# A helical minibinder against a Micromonospora WXG100 protein

Target, a WXG100 family type VII secretion target from Micromonospora: MKPLDVDPELLRQTGGELDSAAERMDALLQQGSGQLATVGEVWGGDDLGFLIGECFGGAFELAVDCFEANTDALEEYADRLRGMAEAYERVEETNTQSLLDLERALDSGTGRA

Starting minibinder, 74 residues: MRRRRRRRPNEAALEIFEKFKEEVDEVRRDLEEKLEELAEKTPGADRLLEEIAEKLAVDARAFRILEELVEEVL

Predicted complex (target, then binder):
Amino acid sequence: MKPLDVDPELLRQTGGELDSAAERMDALLQQGSGQLATVGEVWGGDDLGFLIGECFGGAFELAVDCFEANTDALEEYADRLRGMAEAYERVEETNTQSLLDLERALDSGTGRA
Amino acid sequence: MRRRRRRRPNEAALEIFEKFKEEVDEVRRDLEEKLEELAEKTPGADRLLEEIAEKLAVDARAFRILEELVEEVL
């Protein structure tokens, strides 16, 4: 049985790191795509070079679509990690309240005499 | 025996692509390190971490396909 030594702050921190990684990847995709668009003839200036450039451009667009889907997935996983952190905190809060209720009952029973 | 002429990508475009690949790889490696820390301290997260690692591996494969296109038309 796994103890309740899970660290909710580590779960949230990791969720934040996933979100940061997704944001950095989006920025890098925007920079890379923009920079490549400013470069002229990538594969040469003849008819064959133009055809090869069109094929590479298509493959690059497919790769960008794949990266964007994966960055969306990273954000979904970040939400799942934060959900786990909230679940662990609710369990710990419930346990704390039960202990406080017991302490109140014991104080009443012992009588502050 | 004649050597076939190879196409060379524009040097500026190649440099941009290689820098882009390296920067994405750095993000991937940094994230993998943090995922390993989570795995060590959070029992039961292994399935989630494998799913994340699989997404990162798809990214790396996409870059290898693009890199092969560059090398085939050198």

The site was a long, largely hydrophobic stretch of the target's helices. Binder helix 1 ran from target V42 past L36, L28 and L18 to L10, and helix 2 returned past target Y77, F67 and F56 to W43. Polar target residues, including E17, R24 and N70, lay along the way.

All structures and outcomes here were computed, each effect coming from a comparison of predicted interfaces rather than from measurement. Every mutant was made from the best design so far, called the baseline.

## I16->L/L48->R/A62->E

I16->L/L48->R/A62->E, placed in the starting design, seemed highly unfavorable to predicted binding. The mutant could not be reliably positioned on the target. Originally, binder I16 had rested on target Q35 and L36, binder L48 on target Y77 and L81, and binder A62 on target A63 and F67. Bringing charges into the latter two nonpolar patches was a plausible cause.

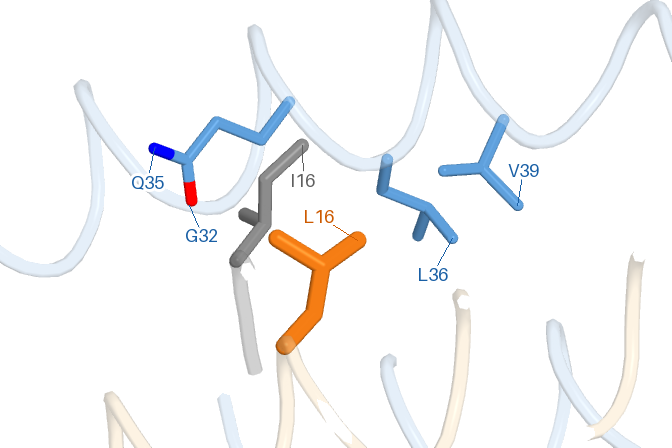
I16->L beside target Q35 and L36, with the old side chain gray, the new one orange and target residues blue. Throughout, dashed lines are the polar contacts of just the one model drawn; some don't hold up in repeat predictions, and the text doesn't count them.

## L48->I/K55->Y

Predicted affinity diminished with L48->I/K55->Y, so the starting design remained the baseline. Binder K55 had lain against target N70 and A73, with a backbone hydrogen bond to N70. An aromatic ring there, or a β-branched residue facing target Y77 and L81, may have fitted poorly, but the modelled complex was too uncertain to tell.

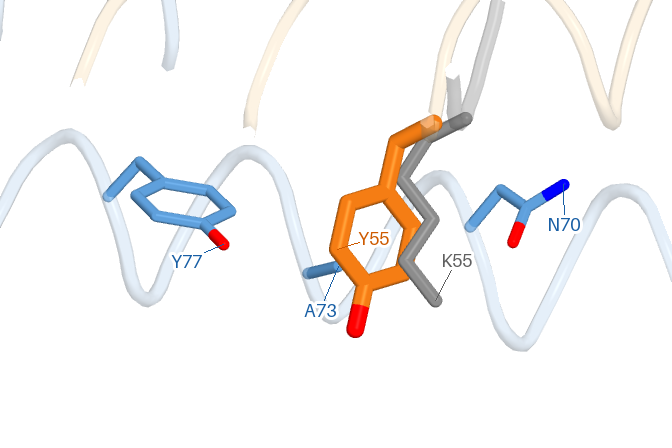
K55->Y beside target N70, A73 and Y77.

## D30->E/L31->I

For D30->E/L31->I, the predicted strength of binding grew, and this mutant became the baseline. Binder D30 had lacked a steady partner, whereas glutamate, one methylene longer, formed a salt bridge with target R24. Binder I31 kept the leucine's contacts with target L18 and L74 and added A21. Either the longer reach or the altered packing could have supplied the gain.

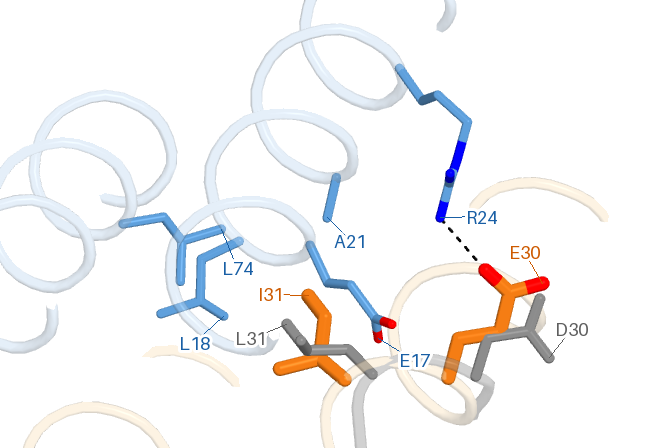
D30->E/L31->I beside target L18, A21, R24 and L74.

## A13->K/E23->I

Next to the baseline, A13->K/E23->I was predicted to bind worse, and it was dropped. Binder residue 13 exchanged target V42 for W43 and I52, while binder I23 lay on target L28 as the glutamate had. The binder shifted, and its R7 lost contact with target W43 and a salt bridge to D46. Neither mutation could be blamed separately.

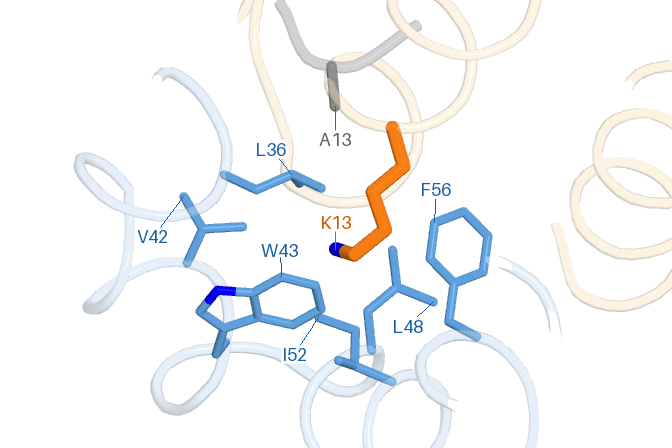
A13->K near target V42, W43 and I52, with the old binder laid onto the new pose.

## V27->I/K34->A

Modelled binding after V27->I/K34->A was weaker, and the baseline stood. Binder I27 met the same target residues as valine: A21, R24 and M25. Alanine at binder position 34 only grazed target T14 and E17 and gave up the lysine's salt bridge to E17, which seemed the likelier cost.

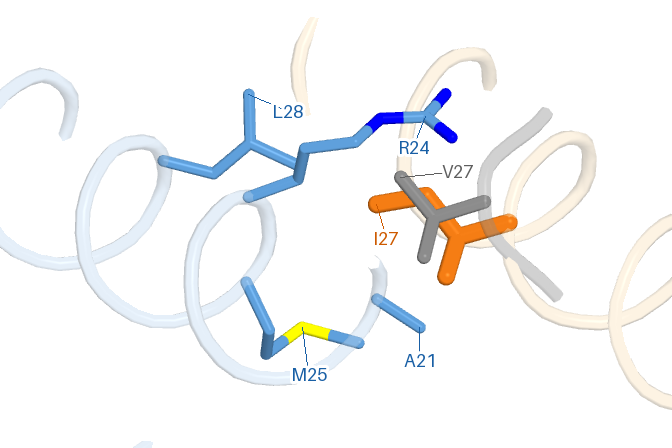
V27->I beside target A21, R24 and M25.

## A13->K/F20->M/V73->A

The A13->K/F20->M/V73->A mutant showed improved predicted binding and was carried forward. This time binder K13 lay against target L36 and W43 and hydrogen-bonded to the G40 backbone. Binder M20 kept target L28 and L29, trading the ring's contacts with F60 and F67 for G32. Binder A73 touched target W43 as well as I52.

Since A13->K had also appeared in a losing mutant, its value probably depended on its surroundings. The flexible methionine or smaller alanine may have let the lysine settle differently. Binder R7 again lost its partners, which suggested that they were dispensable.

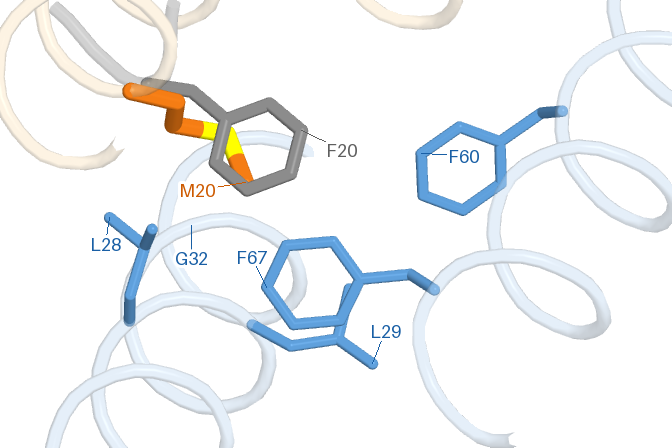
F20->M among target L28, L29, G32, F60 and F67.

## L48->N/I52->V/D59->E

In the new baseline, L48->N/I52->V/D59->E appeared strongly unfavorable to computed binding and was rejected. Binder N48 gained a hydrogen bond to target R80 but left L81, and the shorter binder V52 no longer reached target L18. Binder E59 bonded to the backbone of target F67 and lost the aspartate's hydrogen bond to N70. The new polar contacts apparently could not repay these losses.

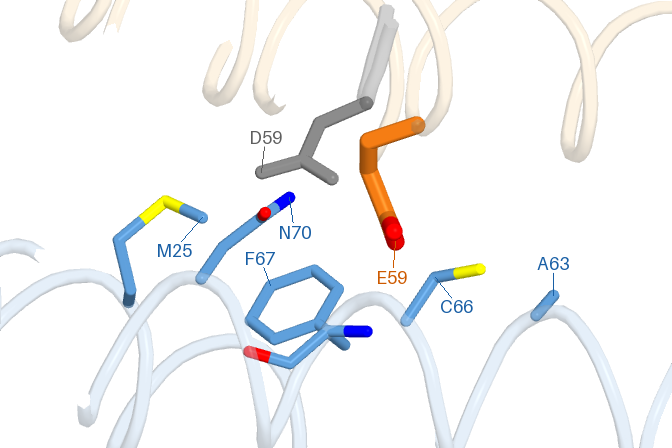
D59->E beside target C66, F67 and N70.

## F17->T/V70->F

With F17->T/V70->F, predicted affinity fell far below that of the baseline, which was retained. Binder F17 had spanned target L36, F56 and F60, whereas threonine only brushed L36. Binder F70 kept target F56 and added W43, but a ring at this position probably could not replace the one removed from the hydrophobic cluster.

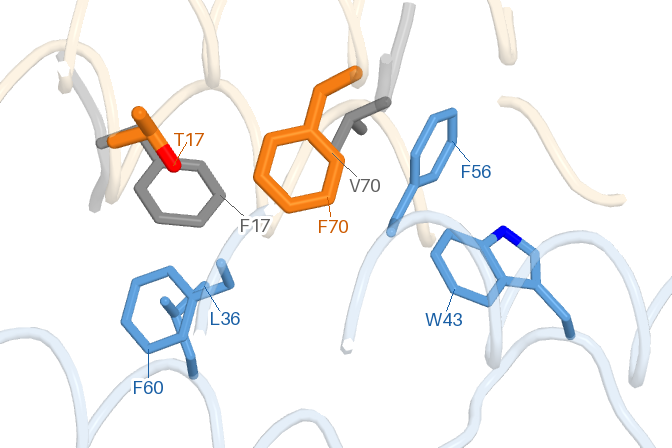
F17->T/V70->F among target L36, W43, F56 and F60.

## K13->R/F17->Y/L48->T

For K13->R/F17->Y/L48->T, computed binding strength shrank, and none of the mutations was kept. Binder Y17 preserved the phenylalanine's partners. Binder R13 lay on target L36, V39 and V42 without the hydrogen bond to G40. Binder T48, like asparagine before it, traded target L81 for a hydrogen bond to R80, again suggesting that a small polar residue was a poor substitute for leucine.

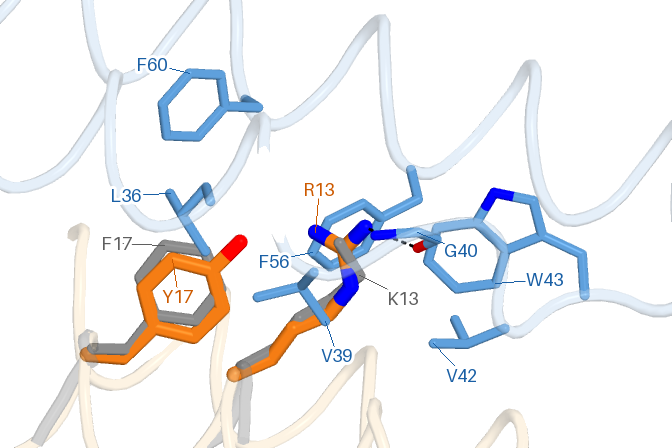
K13->R/F17->Y near target L36, G40, V42, F56 and F60.

## P9->N/E26->D

Compared with the baseline, P9->N/E26->D bound worse in the prediction and was set aside. Binder P9 had rested on target V42; asparagine spread across V39 to V42 and hydrogen-bonded to the backbones of G40 and E41. Meanwhile binder K13 lost target G40 and W43, so the two side chains may have competed. Binder D26 also lost the glutamate's marginal contact with target R24.

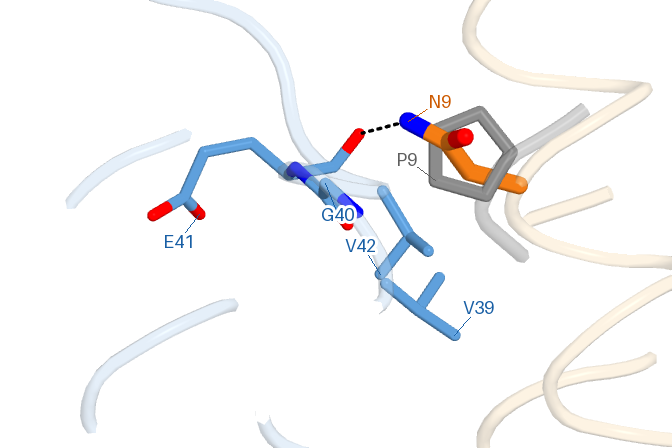
P9->N beside target V39, G40, E41 and V42.

## E30->K/L56->I

Predicted binding after E30->K/L56->I was weaker, leaving the baseline in place. The charge reversal replaced the salt bridge to target R24 with a positive charge close to that arginine, making repulsion a likely explanation. Binder I56 also lost the leucine's light contact with target M25 and L74.

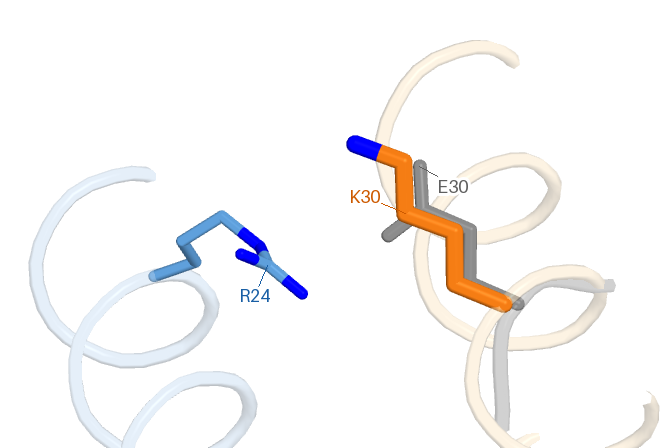
E30->K beside target R24.

## P9->E/P43->R

The P9->E/P43->R mutant showed greatly reduced binding in the model and was discarded. Binder residue 9 moved from target V42 to V39, and binder residue 43 lost faint contacts with target V6 and Y88. These small changes did not explain so large a drop. The prolines may have helped shape the start of helix 1 and the loop between the helices.

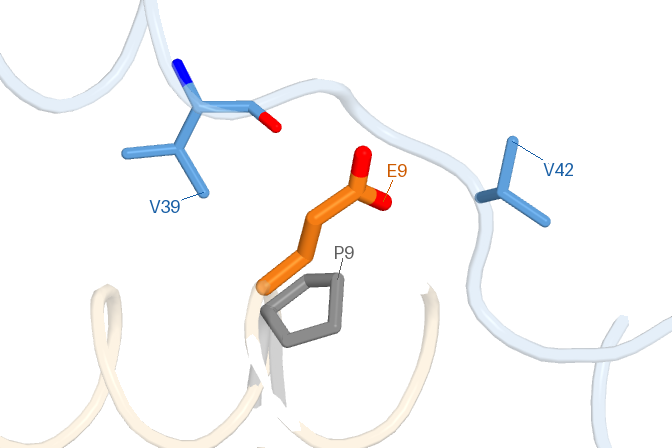
P9->E beside target V39 and V42.

## R6->F/K34->N/L38->K

R6->F/K34->N/L38->K seemed unfavorable to predicted binding and was not adopted. Binder residue 6 had no steady partner in either form. Binder N34 hydrogen-bonded to target E17, while binder K38 left target L11, hydrogen-bonded to T14 and formed a salt bridge with E17. However, the binder shifted, separating its F17 from target L36 and its I31 from target L18. The polar gains may have come at the expense of hydrophobic fit.

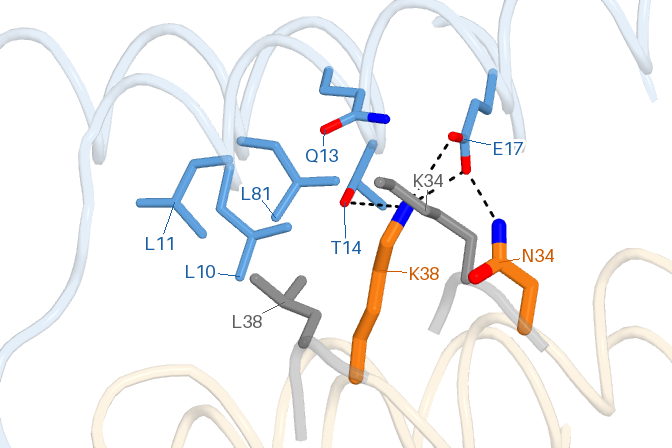
K34->N/L38->K near target L10, L11, T14 and E17.

## R6->T/K13->V

Expected affinity diminished with R6->T/K13->V, and the baseline held. Binder residue 6 again made no lasting contact, which pointed to position 13. Valine there touched target L36, V42 and W43, but its side chain could not donate the lysine's hydrogen bond to target G40.

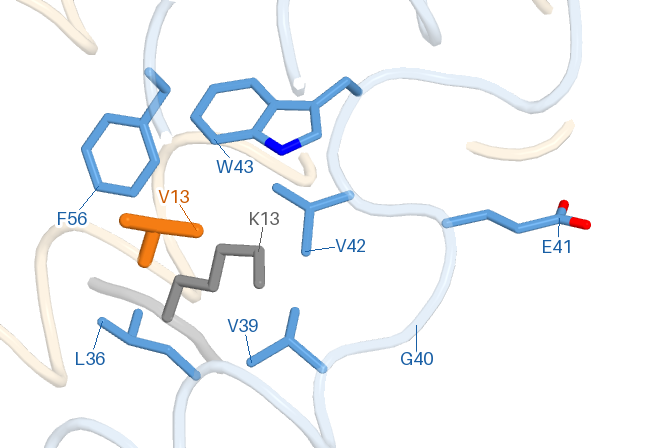
K13->V near target L36, G40, V42 and W43.

## I16->A/I31->L

Computed binding after I16->A/I31->L was far weaker, so both isoleucines stayed. Binder A16 lost target Q35, and binder L31 touched target L18 and L74 instead of L18 and A21. Binder F17 also came away from target L36 and F60, and binder M20 from target L28. Leucine had served at position 31 in the starting design, so the truncation at 16 may have done more to loosen helix 1.

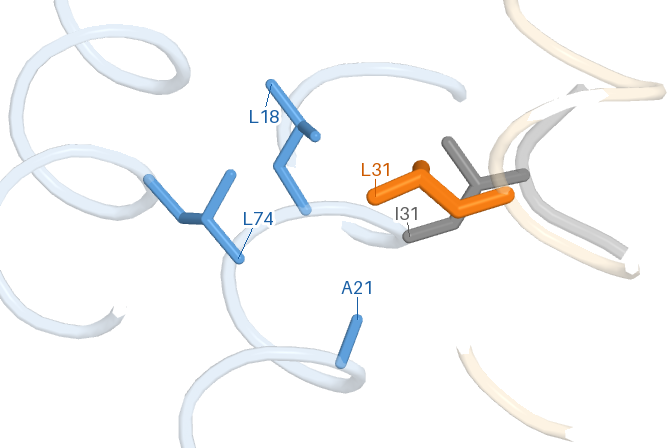
I31->L beside target L18, A21 and L74.

## L35->M/A62->Y

Next to the baseline, L35->M/A62->Y was predicted to bind far better, and it became the new baseline. Binder A62 had scarcely reached target A63, whereas tyrosine lay across target L62, A63 and C66. Nearby, binder L69 gained target C55 and F56. Binder M35 made no steady contact, so the ring's coverage of this nonpolar surface was the likelier source of the gain, although it was never tested alone. The earlier loss with glutamate at 62 fitted that reading.

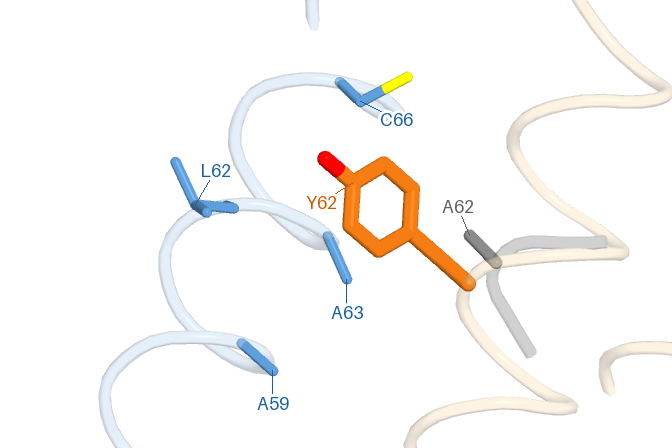
A62->Y beside target A59, L62, A63 and C66.

## K34->L/E51->Q

Binding after K34->L/E51->Q was predicted to be much weaker, and the pair was dropped. Binder L34 still touched target E17 but lost the salt bridge and the contact with T14. Binder Q51 stayed against target Y77 without the glutamate's hydrogen bond, and the distant binder K13 lost its bond to target G40. Both mutations removed a charge, suggesting that contact alone was insufficient at these polar sites.

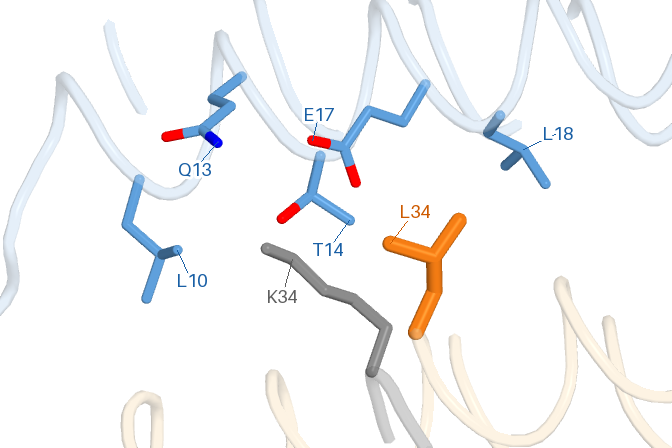
K34->L beside target Q13, T14 and E17.

## V27->I/K41->G/K55->D

The V27->I/K41->G/K55->D mutant showed sharply reduced predicted binding and was not kept. No dependable arrangement of the complex emerged, so explanations were tentative. Binder V27 and K41 had touched the target only lightly, the latter near target D5 and D7, while binder K55 had lain against target N70. Glycine may have destabilized the end of helix 1, and aspartate lacked the lysine's long aliphatic stem.

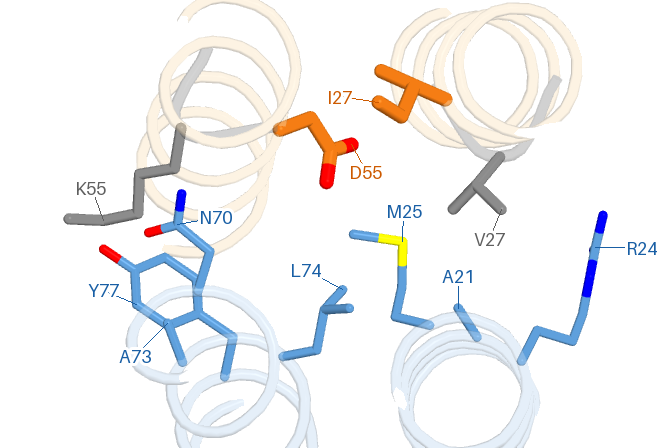
V27->I/K55->D near target A21, R24, M25 and N70, with the mutant laid onto the earlier design's pose.

## The resulting design

The best design was the L35->M/A62->Y mutant, which also carried D30->E/L31->I and A13->K/F20->M/V73->A. Its interface was modelled confidently, and it was predicted to bind far better than the start.

Final sequence: MRRRRRRRPNEAKLEIFEKMKEEVDEVRREIEEKMEELAEKTPGADRLLEEIAEKLAVDARYFRILEELVEEAL

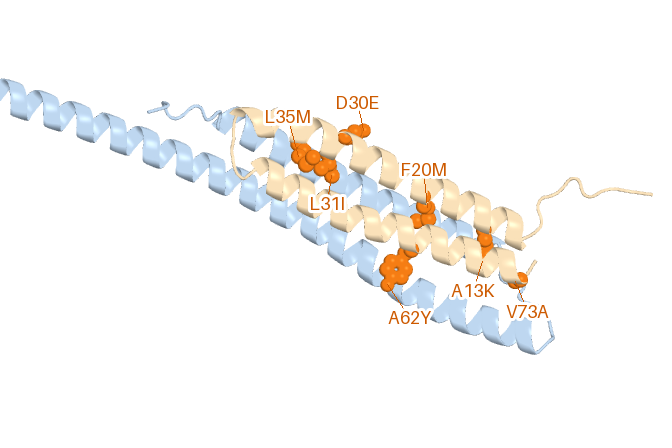
The final complex, with the target pale blue, the binder pale orange and side chains that differ from the start as orange spheres.

## What this target wants from a binder

The predictions favored hydrophobic coverage along both binder helices, although single-position preferences remained inferences from grouped mutations. On helix 1, this meant I16 against target L36, an aromatic residue 17 against target F56 and F60, M20 against target L28 and L29, I31 against target L18, and L38 against target L10. On helix 2, it meant L48 and I52 against target Y77, and a tyrosine at 62 across target L62, A63 and C66.

The favored polar residues each had a specific partner: binder K13 with the target G40 backbone, binder E30 with target R24, binder K34 with target E17, binder E51 with target Y77, and binder D59 with target N70.

The predictions argued against shrinking binder residues 16 or 17, making 38 or 48 polar, placing a positive charge at 30, or replacing K34, K55 or the prolines at 9 and 43. Mutants that gained hydrogen bonds while giving up the leucine at 38 or 48 consistently fared worse.